# Designing a minibinder against a PilZ domain-containing protein

The target is a PilZ domain-containing protein from Planctomycetota, and the binder is a 63-residue minibinder. Every structure and every effect described here is computed by a prediction model, not measured, and real binding may differ.

Target sequence: MAYITAKPQGTATRKPADIVREWLEQAASEGRPDHYSGKRKHPRIDWYAPAIVRVRAGQPDERAYYGQCSNLSTKGAAVRCSEGVPEGSIVVLHINDGEESVSAKVKHCSVGVGSYLLGLEFLLDAT

Starting binder sequence: INEKYEKEFKSLSEKEQFKFAKKAYKIANKDEELRKLIPYYMDEVGYTPEEVLIVAYGWLKEQ

The two are predicted to dock like this:
């Protein structure tokens, strides 16, 4: 209800980049190294993990969708979702542990057979 | 999708579902055959992320 914005308790809100770094550490321990070695500026880790995609966060029509992360980098993540999210949308993304989140912009939304593939770019500017 | 396992999985709290999903994906990340099955179920059969987890739930229950 009234706590849709800042966390009221003394739980520190970590910088988005620090949260992403922790996700990358989890991915490195569980996933597979980027098989595109040397091809990318920001290498990806092939890593399956549960995710939650919150659309319209902080608005009356906010919705949360269950998703599946399939790879991760310092700049973004690929997440499959049961619902489509328009390109340009800002979502709140939870990966793996689900307690901490990072805002992300939907760069791509591709229609799949039973789900949508979201290409998400992390918004690493603290607000 | 097995209706028994679907009902059992959906009866779990959101936190329990997430904890199960983390375990299931950790196993799949290490197993070459399971890594192939995930894209098969999602891209060929058309399962949603939740449905993939329900299948994994049944598989682990039978372990």
């Amino acid at each position: 209800m009234a706590y849709i914005t800042a966390k009221p308790q003394g739980t520190a809100t970590r910088k988005p980049a620090d949260i992403v770094r922790e996700w990358l550490e989890q991915a490195a321990s569980e996933g597979r190294p980027d098989h595109y070695s040397g091809k990318r500026k920001h290498p990806r880790i092939d890593w399956y993990a549960p995710a939650i995609v919150r659309v319209r966060a902080g608005q009356p029509d906010e919705r949360a969708y269950y998703g599946q992360c399939s790879n991760l980098s310092t700049k973004g993540a690929a997440v499959r979702c049961s619902e489509g999210v328009p390109e340009g949308s800002i979502v709140v993304l939870h990966i793996n542990d689900g307690e901490e989140s990072v805002s992300a912009k939907v760069k791509h939304c591709s229609v799949g057979v039973g789900s949508y593939l979201l290409g998400l770019e992390f918004l690493l500017d603290a607000t | 999708i097995n209706e028994k396992y679907e009902k059992e999985f959906k009866s779990l709290s959101e936190k329990e579902q997430f904890k199960f999903a983390k375990k299931a994906y950790k196993i799949a990340n290490k197993d070459e055959e399971l890594r192939k099955l995930i894209p098969y179920y999602m891209d060929e059969v058309g399962y949603t992320p939740e449905e993939v987890l329900i299948v994994a739930y049944g598989w682990l229950k039978e372990q």

## 1. Lys22Glu

Problem: I would like to ask, if you don't mind, whether Lys22Glu is bad news for the predicted binding of the binder. Lys22 sits on the binder's second helix, where it touches the target's Asn96 and forms a salt bridge with the target's Asp97, both in a loop.

Solution: No, the model expects it to be neither good nor bad, and the best design so far stays as it was. The new Glu22 gives up the salt bridge but hydrogen-bonds to the backbone of Asp97, and it touches the target's Pro50 and Asn96. The likely reason for the tie is that one polar contact replaces another, although a negative side chain beside an aspartate is not an obvious match.

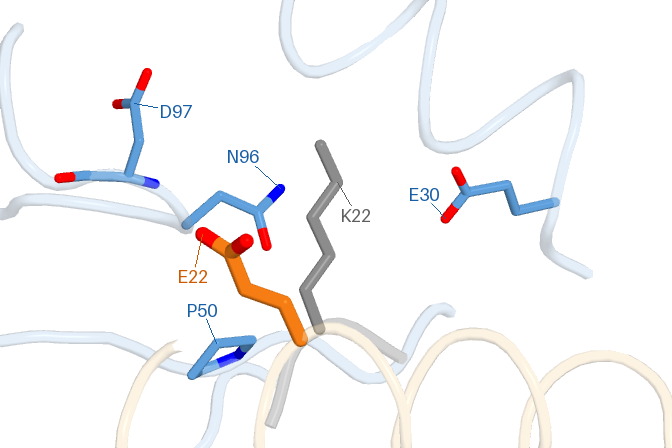
Lys22Glu on the binder, with the old side chain in gray, the new one in orange and the target's Glu30, Pro50, Asn96 and Asp97 in blue. These views use one predicted model apiece and draw its polar contacts as dashes; the text goes by what most predictions agree on, which may be fewer bonds.

## 2. Phe18Tyr + Thr48Ser

Problem: I'd be much obliged if you could tell me whether Phe18Tyr + Thr48Ser improves the predicted affinity of this binder for the target. Phe18, on the second helix, lies against the target's Pro50, Ala51, Ile52 and Tyr66 on its strands and Asn96, Asp97 and Gly98 in a loop. Thr48, in a binder loop, only grazes the target's Gly114.

Solution: Yes, predicted affinity improves, and both mutations are carried forward. Tyr18 still rests on Pro50, Ile52, Tyr66 and Asn96, and it now hydrogen-bonds to the backbone of Pro50 and Asn96. Ser48 stays at the edge, close to the target's Ser82 and Gly114. Tyrosine probably helps by adding a polar group to an aromatic ring, but the two mutations arrived together, so the gain cannot be assigned to either one.

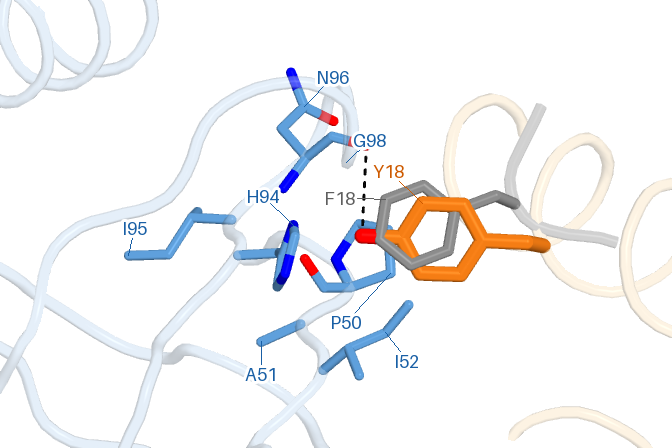
Phe18Tyr on the binder, with the target's Pro50, Ala51, Ile52, His94, Ile95, Asn96 and Gly98.

## 3. Glu32Leu

Problem: Does the Glu32Leu variant weaken or strengthen the predicted association of the binder with the target? Glu32 is on the binder's third helix and forms a salt bridge with the target's Arg32, which lies in a loop.

Solution: It weakens it, according to the model, so Glu32 is kept. Leu32 makes only slight contact with the target's Arg32, and the salt bridge is gone. The likely reason is charge: an uncharged, greasy side chain offers an arginine nothing to replace the lost attraction.

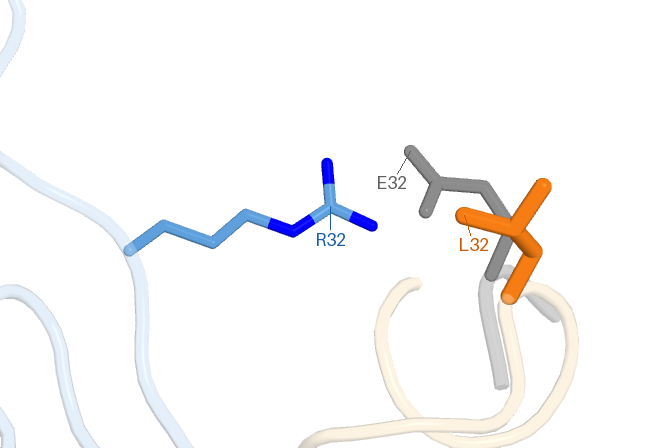
Glu32Leu on the binder, facing the target's Arg32.

## 4. Met42Phe

Problem: Is predicted binding to the target enhanced by the Met42Phe variant? Met42, on the third helix, lies against the target's Gln68 and Arg80, two neighbouring strand residues.

Solution: Yes, it is enhanced in the prediction, and Phe42 joins the best design so far. The new side chain keeps Gln68 and Arg80 and also reaches the target's Ser115 in a loop. Nearby, the binder's Pro49 gains contact with the target's Gly67 but loses Arg80, and the binder's Asn29 loses Trp47. A flat aromatic ring probably covers this patch, arginine included, better than methionine's flexible chain.

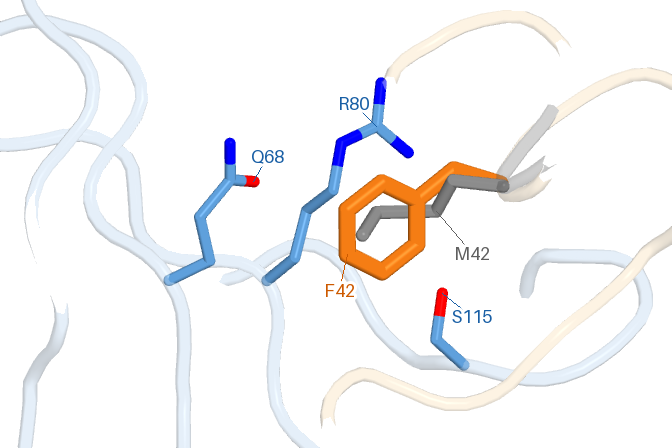
Met42Phe on the binder, with the target's Gln68, Arg80 and Ser115.

## 5. Glu51Gln

Problem: I would like to ask, if you don't mind, whether Glu51Gln is bad news for the predicted binding of the binder. Glu51 is on the fourth helix and has no steady contact with the target. The mutation removes its negative charge while keeping nearly the same size.

Solution: Yes, the model expects bad news, and Glu51 stays. Gln51 does not touch the target either. Elsewhere, the binder's Arg35 even gains hydrogen bonds, one from its side chain to the backbone of the target's Asp46 and one from its own backbone to the target's Tyr48. The contacts therefore do not explain the decline.

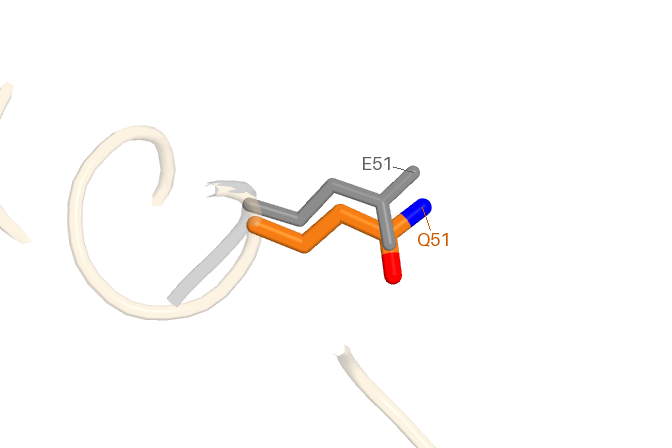
Glu51Gln on the binder, where no target residue is close enough to be drawn.

## 6. Glu50Lys

Problem: I'd be much obliged if you could tell me whether Glu50Lys improves the predicted affinity of this binder for the target. Glu50, also on the fourth helix, makes only marginal contact with the target's Tyr66. The mutation swaps a negative charge for a positive one.

Solution: No, predicted affinity drops, and Glu50 is retained. Yet Lys50 lies more fully against Tyr66 than glutamate did. The binder's Glu14 and Tyr18 also pick up contacts with the target's Met1 and Ile4, and the backbone of the binder's Arg35 hydrogen-bonds to the target's Tyr48. More contacts accompany a poorer result, so the interface alone gives no clear reason.

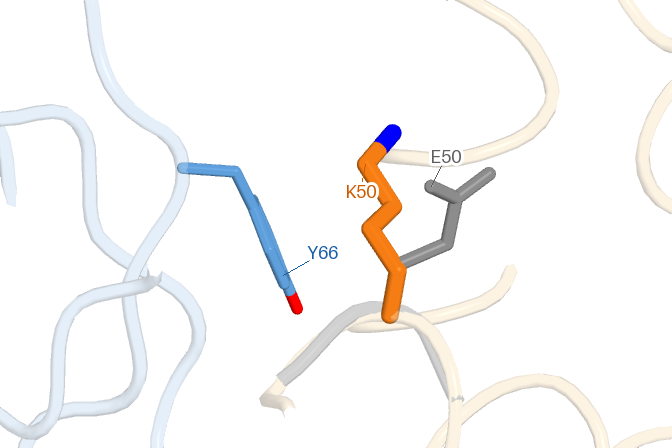
Glu50Lys on the binder, beside the target's Tyr66.

## 7. Asp43Tyr

Problem: Does the Asp43Tyr variant weaken or strengthen the predicted association of the binder with the target? Asp43, on the third helix, forms a salt bridge with the target's strand residue Arg80.

Solution: It weakens it by a wide margin in the prediction, and Asp43 is kept. Tyr43 still reaches Arg80, lying against it and forming a hydrogen bond. What it lacks is a negative charge, which is the likely reason for the loss: the hydrogen bond does not seem to make up for the salt bridge.

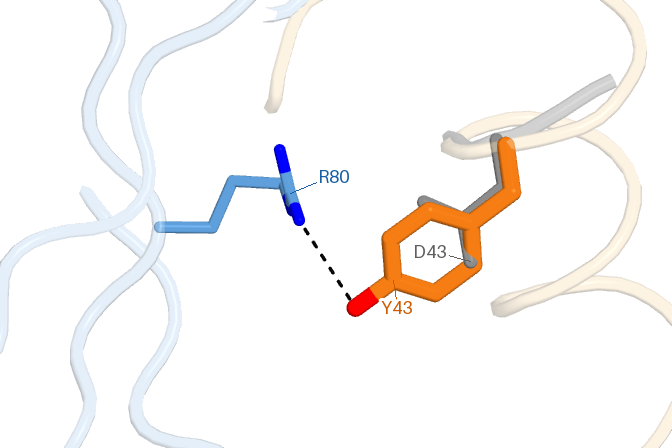
Asp43Tyr on the binder, with the target's Arg80.

## 8. Asn29Lys

Problem: Is predicted binding to the target enhanced by the Asn29Lys variant? Asn29, on the second helix, touches the target's Glu30 and Tyr48 and hydrogen-bonds to the backbone of Tyr48.

Solution: No, it is greatly diminished in the prediction, and Asn29 remains. The model no longer places the binder reliably on the target, so no contacts for Lys29 can be trusted. A longer, charged side chain may simply be a poor fit where a compact polar one sat, even with the target's acidic Glu30 nearby.

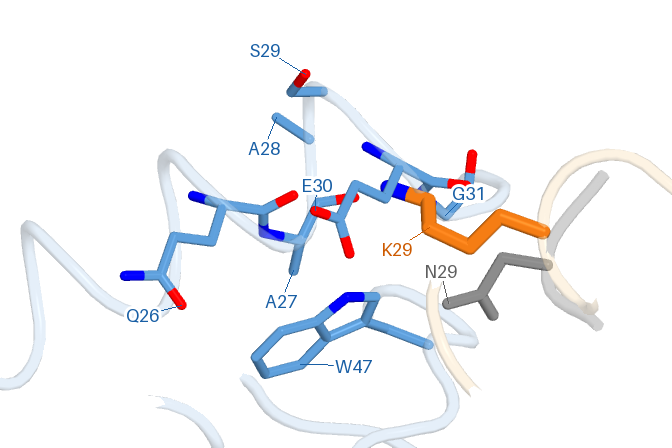
Asn29Lys laid onto the earlier design's pose, with the target's Gln26, Ala27, Ala28, Ser29, Glu30, Gly31 and Trp47.

## 9. Asn29His

Problem: I would like to ask, if you don't mind, whether Asn29His is bad news for the predicted binding of the binder. The same Asn29 is at stake, with its contacts to the target's Glu30 and Tyr48 and its hydrogen bond to the backbone of Tyr48. Histidine is also polar, but larger.

Solution: Yes, bad news is expected, though less severe than with lysine, and Asn29 stays. His29 keeps both contacts and the hydrogen bond, and it adds the target's Trp47. Meanwhile the binder's Lys26 loses its contact with Glu30. Size is the plausible culprit, since the polar contact survives and the bulkier ring still does worse.

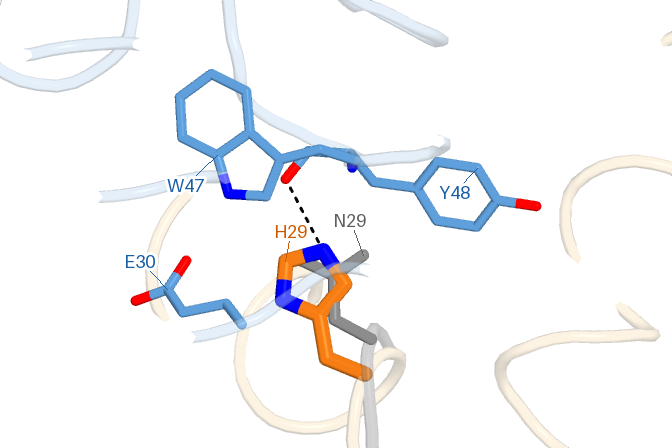
Asn29His on the binder, with the target's Glu30, Trp47 and Tyr48.

## 10. Ala28Lys

Problem: I'd be much obliged if you could tell me whether Ala28Lys improves the predicted affinity of this binder for the target. Ala28 is a small residue on the second helix, just within reach of the target's Tyr48.

Solution: No, predicted affinity drops sharply, and Ala28 is kept. The model cannot settle on a dependable placement for this candidate, so its contacts cannot be described. The likely reason is size and charge: a long, charged lysine replaces one of the smallest side chains close to the target's surface.

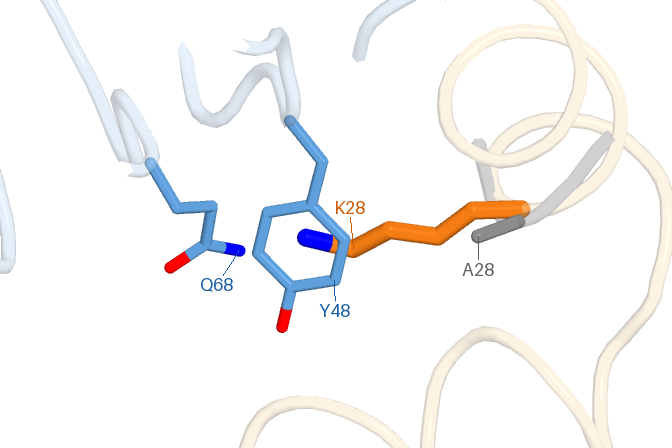
Ala28Lys laid onto the earlier design's pose, with the target's Tyr48 and Gln68.

## 11. Phe42Trp

Problem: Does the Phe42Trp variant weaken or strengthen the predicted association of the binder with the target? Phe42, now part of the best design so far, covers the target's Gln68, Arg80 and Ser115. Tryptophan is a larger aromatic residue.

Solution: It weakens it greatly, by the model's estimate, and Phe42 holds its place. Trp42 touches the target's Tyr48, Gln68, Ser70 and Arg80 and hydrogen-bonds to Gln68. Around it, however, the binder's Tyr18 loses Tyr66, Ile38 loses Tyr48 and Pro49 loses Gly67. The extra bulk probably disturbs the neighbouring fit, costing more than the new contacts return.

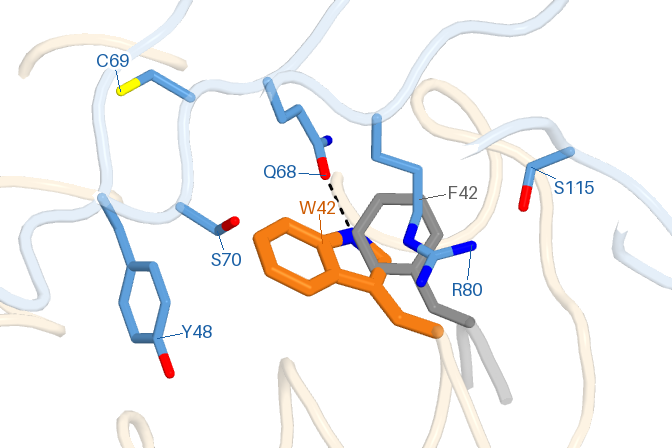
Phe42Trp on the binder, with the target's Tyr48, Gln68, Cys69, Ser70, Arg80 and Ser115.

## 12. Leu53Met

Problem: Is predicted binding to the target enhanced by the Leu53Met variant? Leu53, on the fourth helix, rests against the target's Tyr66 on a strand.

Solution: No, it is diminished in the prediction, and Leu53 stays. Met53 keeps the contact with Tyr66. Several binder neighbours even gain: Gln17 hydrogen-bonds to Tyr66, Tyr18 touches Ala51 and Lys22 forms a salt bridge with Asp97, while Asn29 loses Glu30. This balance does not account for the poorer result.

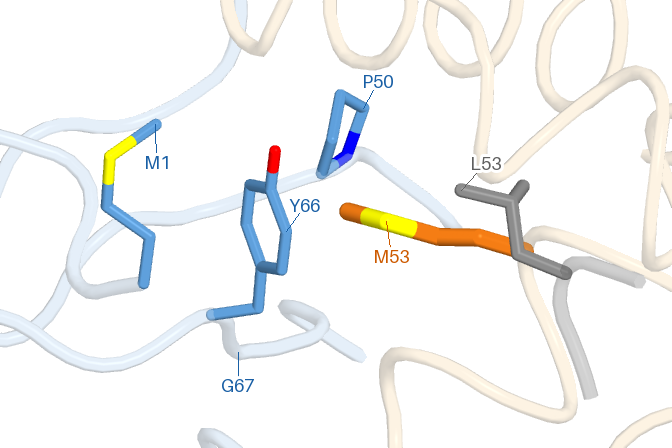
Leu53Met on the binder, with the target's Met1, Pro50, Tyr66 and Gly67.

## 13. Tyr18Ile

Problem: I would like to ask, if you don't mind, whether Tyr18Ile is bad news for the predicted binding of the binder. Tyr18 hydrogen-bonds to the backbone of the target's Pro50 and Asn96 and lies against Pro50, Ile52, Tyr66 and Asn96.

Solution: Yes, the model expects bad news, and Tyr18 is kept. Ile18 preserves all four of those contacts and adds the target's Asp97, but it cannot form either hydrogen bond. Losing that polar group, along with the aromatic ring, is the likely cost.

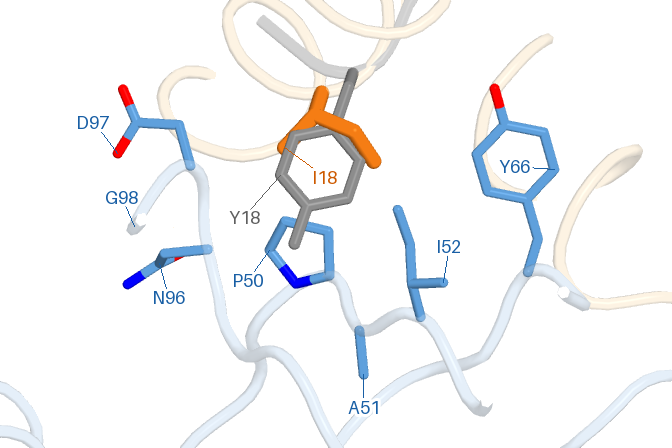
Tyr18Ile on the binder, with the target's Pro50, Ala51, Ile52, Tyr66, Asn96, Asp97 and Gly98.

## 14. Tyr18Trp

Problem: I'd be much obliged if you could tell me whether Tyr18Trp improves the predicted affinity of this binder for the target. The same tyrosine, with its two hydrogen bonds to the target's backbone, gives way to a bigger aromatic residue.

Solution: No, predicted affinity drops steeply, and Tyr18 remains. Trp18 keeps the hydrogen bond to the backbone of Asn96 but loses the one to Pro50. It touches the target's Ala51 and Gly98 as well as Pro50, Ile52 and Asn96, but no longer Tyr66. Tryptophan is probably too large to settle here as tyrosine does.

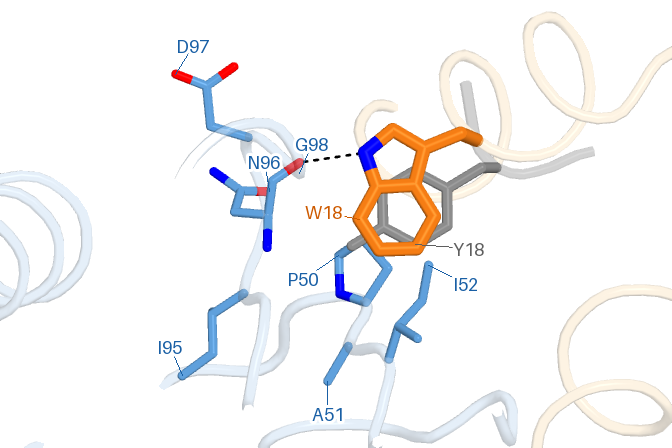
Tyr18Trp on the binder, with the target's Pro50, Ala51, Ile52, Ile95, Asn96, Asp97 and Gly98.

## 15. Tyr47Ile

Problem: Does the Tyr47Ile variant weaken or strengthen the predicted association of the binder with the target? Tyr47 is in a binder loop, at the fringe of the target's Gly114 and Ser115.

Solution: It weakens it strongly, in the model's view, and Tyr47 is retained. Ile47 has the same marginal contacts, and the only listed change nearby is that the binder's Pro49 loses the target's Gly67. So small a difference does not explain so large a fall.

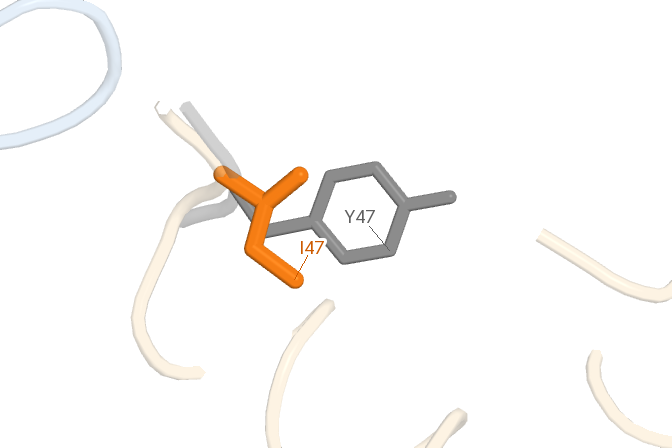
Tyr47Ile on the binder, where no target residue is close enough to be drawn.

## 16. Tyr18His

Problem: Is predicted binding to the target enhanced by the Tyr18His variant? Histidine is smaller than tyrosine but still aromatic and polar, and it takes over a position that hydrogen-bonds to the backbone of the target's Pro50 and Asn96.

Solution: No, it is diminished in the prediction, and Tyr18 stays. His18 touches only Pro50, and both hydrogen bonds disappear. The binder's Ala21 and Lys26 also lose their contacts with Pro50 and Glu30, while Lys22 exchanges Asn96 for Asp97. The smaller ring probably leaves much of this surface uncovered.

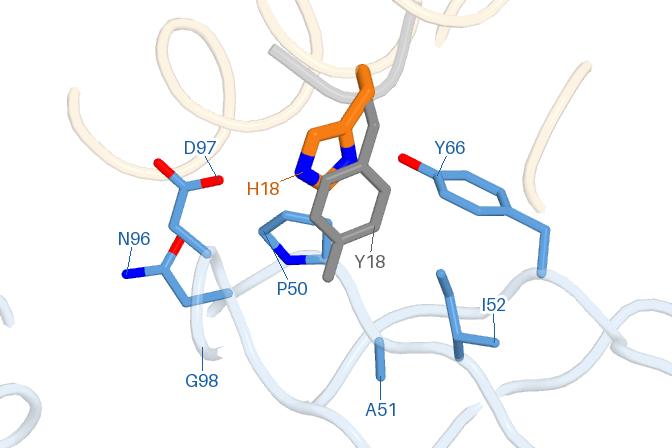
Tyr18His on the binder, with the target's Pro50, Ala51, Ile52, Tyr66, Asn96, Asp97 and Gly98.

## 17. Arg35Leu

Problem: I would like to ask, if you don't mind, whether Arg35Leu is bad news for the predicted binding of the binder. Arg35, on the third helix, lies against the target's Arg32 and Tyr48. The mutation removes a positive charge that sits close to another positive charge.

Solution: Yes, very bad news is expected, and Arg35 is kept. Leu35 still touches Arg32 and Tyr48, but the binder's Glu32 loses its salt bridge with Arg32, and Asn29 loses Glu30. The lost salt bridge is a plausible part of the cost, outweighing any relief from removing the like charges.

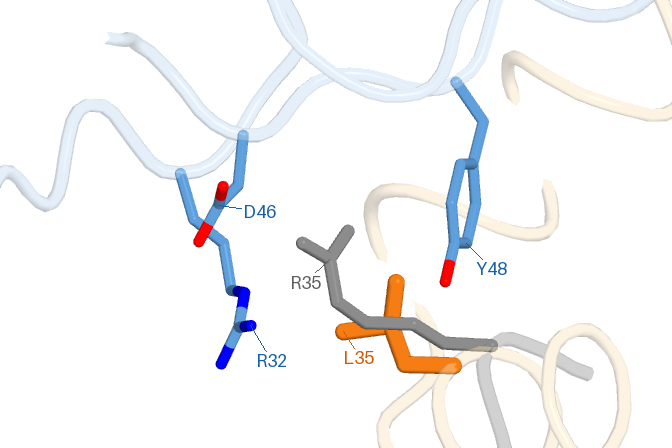
Arg35Leu on the binder, with the target's Arg32, Asp46 and Tyr48.

## 18. Pro39Asp

Problem: I'd be much obliged if you could tell me whether Pro39Asp improves the predicted affinity of this binder for the target. Pro39, on the third helix, has only a slight contact with the target's Tyr48.

Solution: Yes, predicted affinity improves, and Asp39 is carried forward. It lies against Tyr48, hydrogen-bonds to it and forms a salt bridge with the target's Arg80. The binder's Asn29 also gains contacts with Gly31 and Trp47. The likely reason is charge: a negative side chain suits a spot within reach of an arginine.

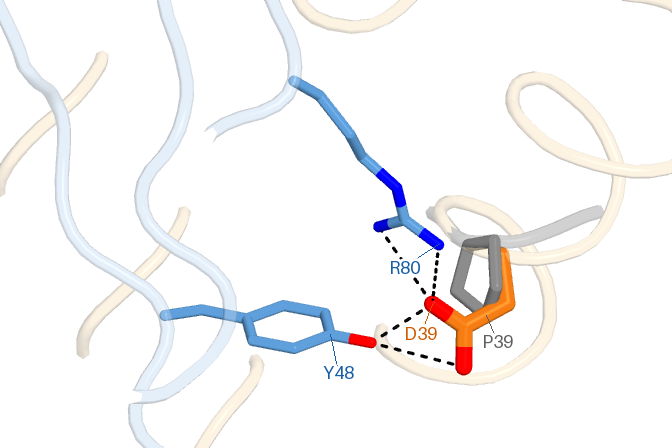
Pro39Asp on the binder, with the target's Tyr48 and Arg80.

## What this target wants from a binder

The overall best design carries Phe18Tyr, Thr48Ser, Met42Phe and Pro39Asp, and it is predicted to be far better than the start.

Final binder sequence: INEKYEKEFKSLSEKEQYKFAKKAYKIANKDEELRKLIDYYFDEVGYSPEEVLIVAYGWLKEQ

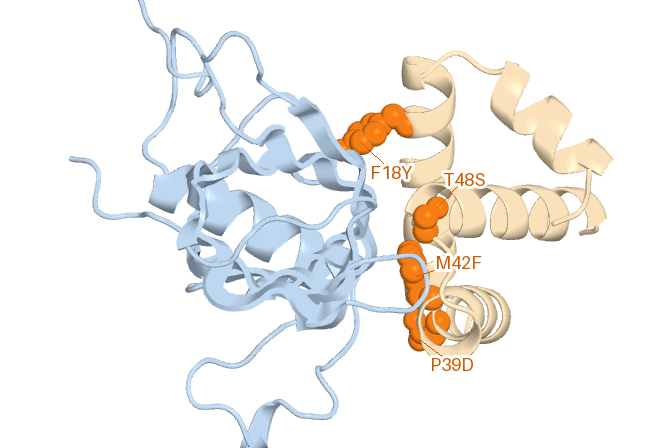
The whole final complex, with the target in pale blue, the binder in pale orange and the side chains that differ from the start as orange spheres.

The predictions favor negative charge opposite the target's arginines. Binder Asp43 and Asp39 both pair with Arg80, and Glu32 pairs with Arg32; replacing Asp43 or Glu32 with an uncharged residue is costly. Arg35 is also worth keeping, and in the final model it forms a salt bridge with the target's Asp46.

At position 18, the predictions favor tyrosine, which joins ring contacts to hydrogen bonds with the backbone of Pro50 and Asn96. Isoleucine, histidine and especially tryptophan do worse. The advantage over phenylalanine is less certain, because that change came with Thr48Ser. At position 42, phenylalanine is favored over both methionine and the bulkier tryptophan.

Where the second helix runs close to Tyr48, small side chains are the safer choice: asparagine at 29 and alanine at 28, with lysine avoided at both. Position 22 is more tolerant, at least of lysine and glutamate. Leu53, Tyr47, Glu50 and Glu51 are best left alone against the substitutions tried, even though their contacts do not show why. Contact lists are a useful guide here, but gaining contacts does not reliably mean a better predicted binder.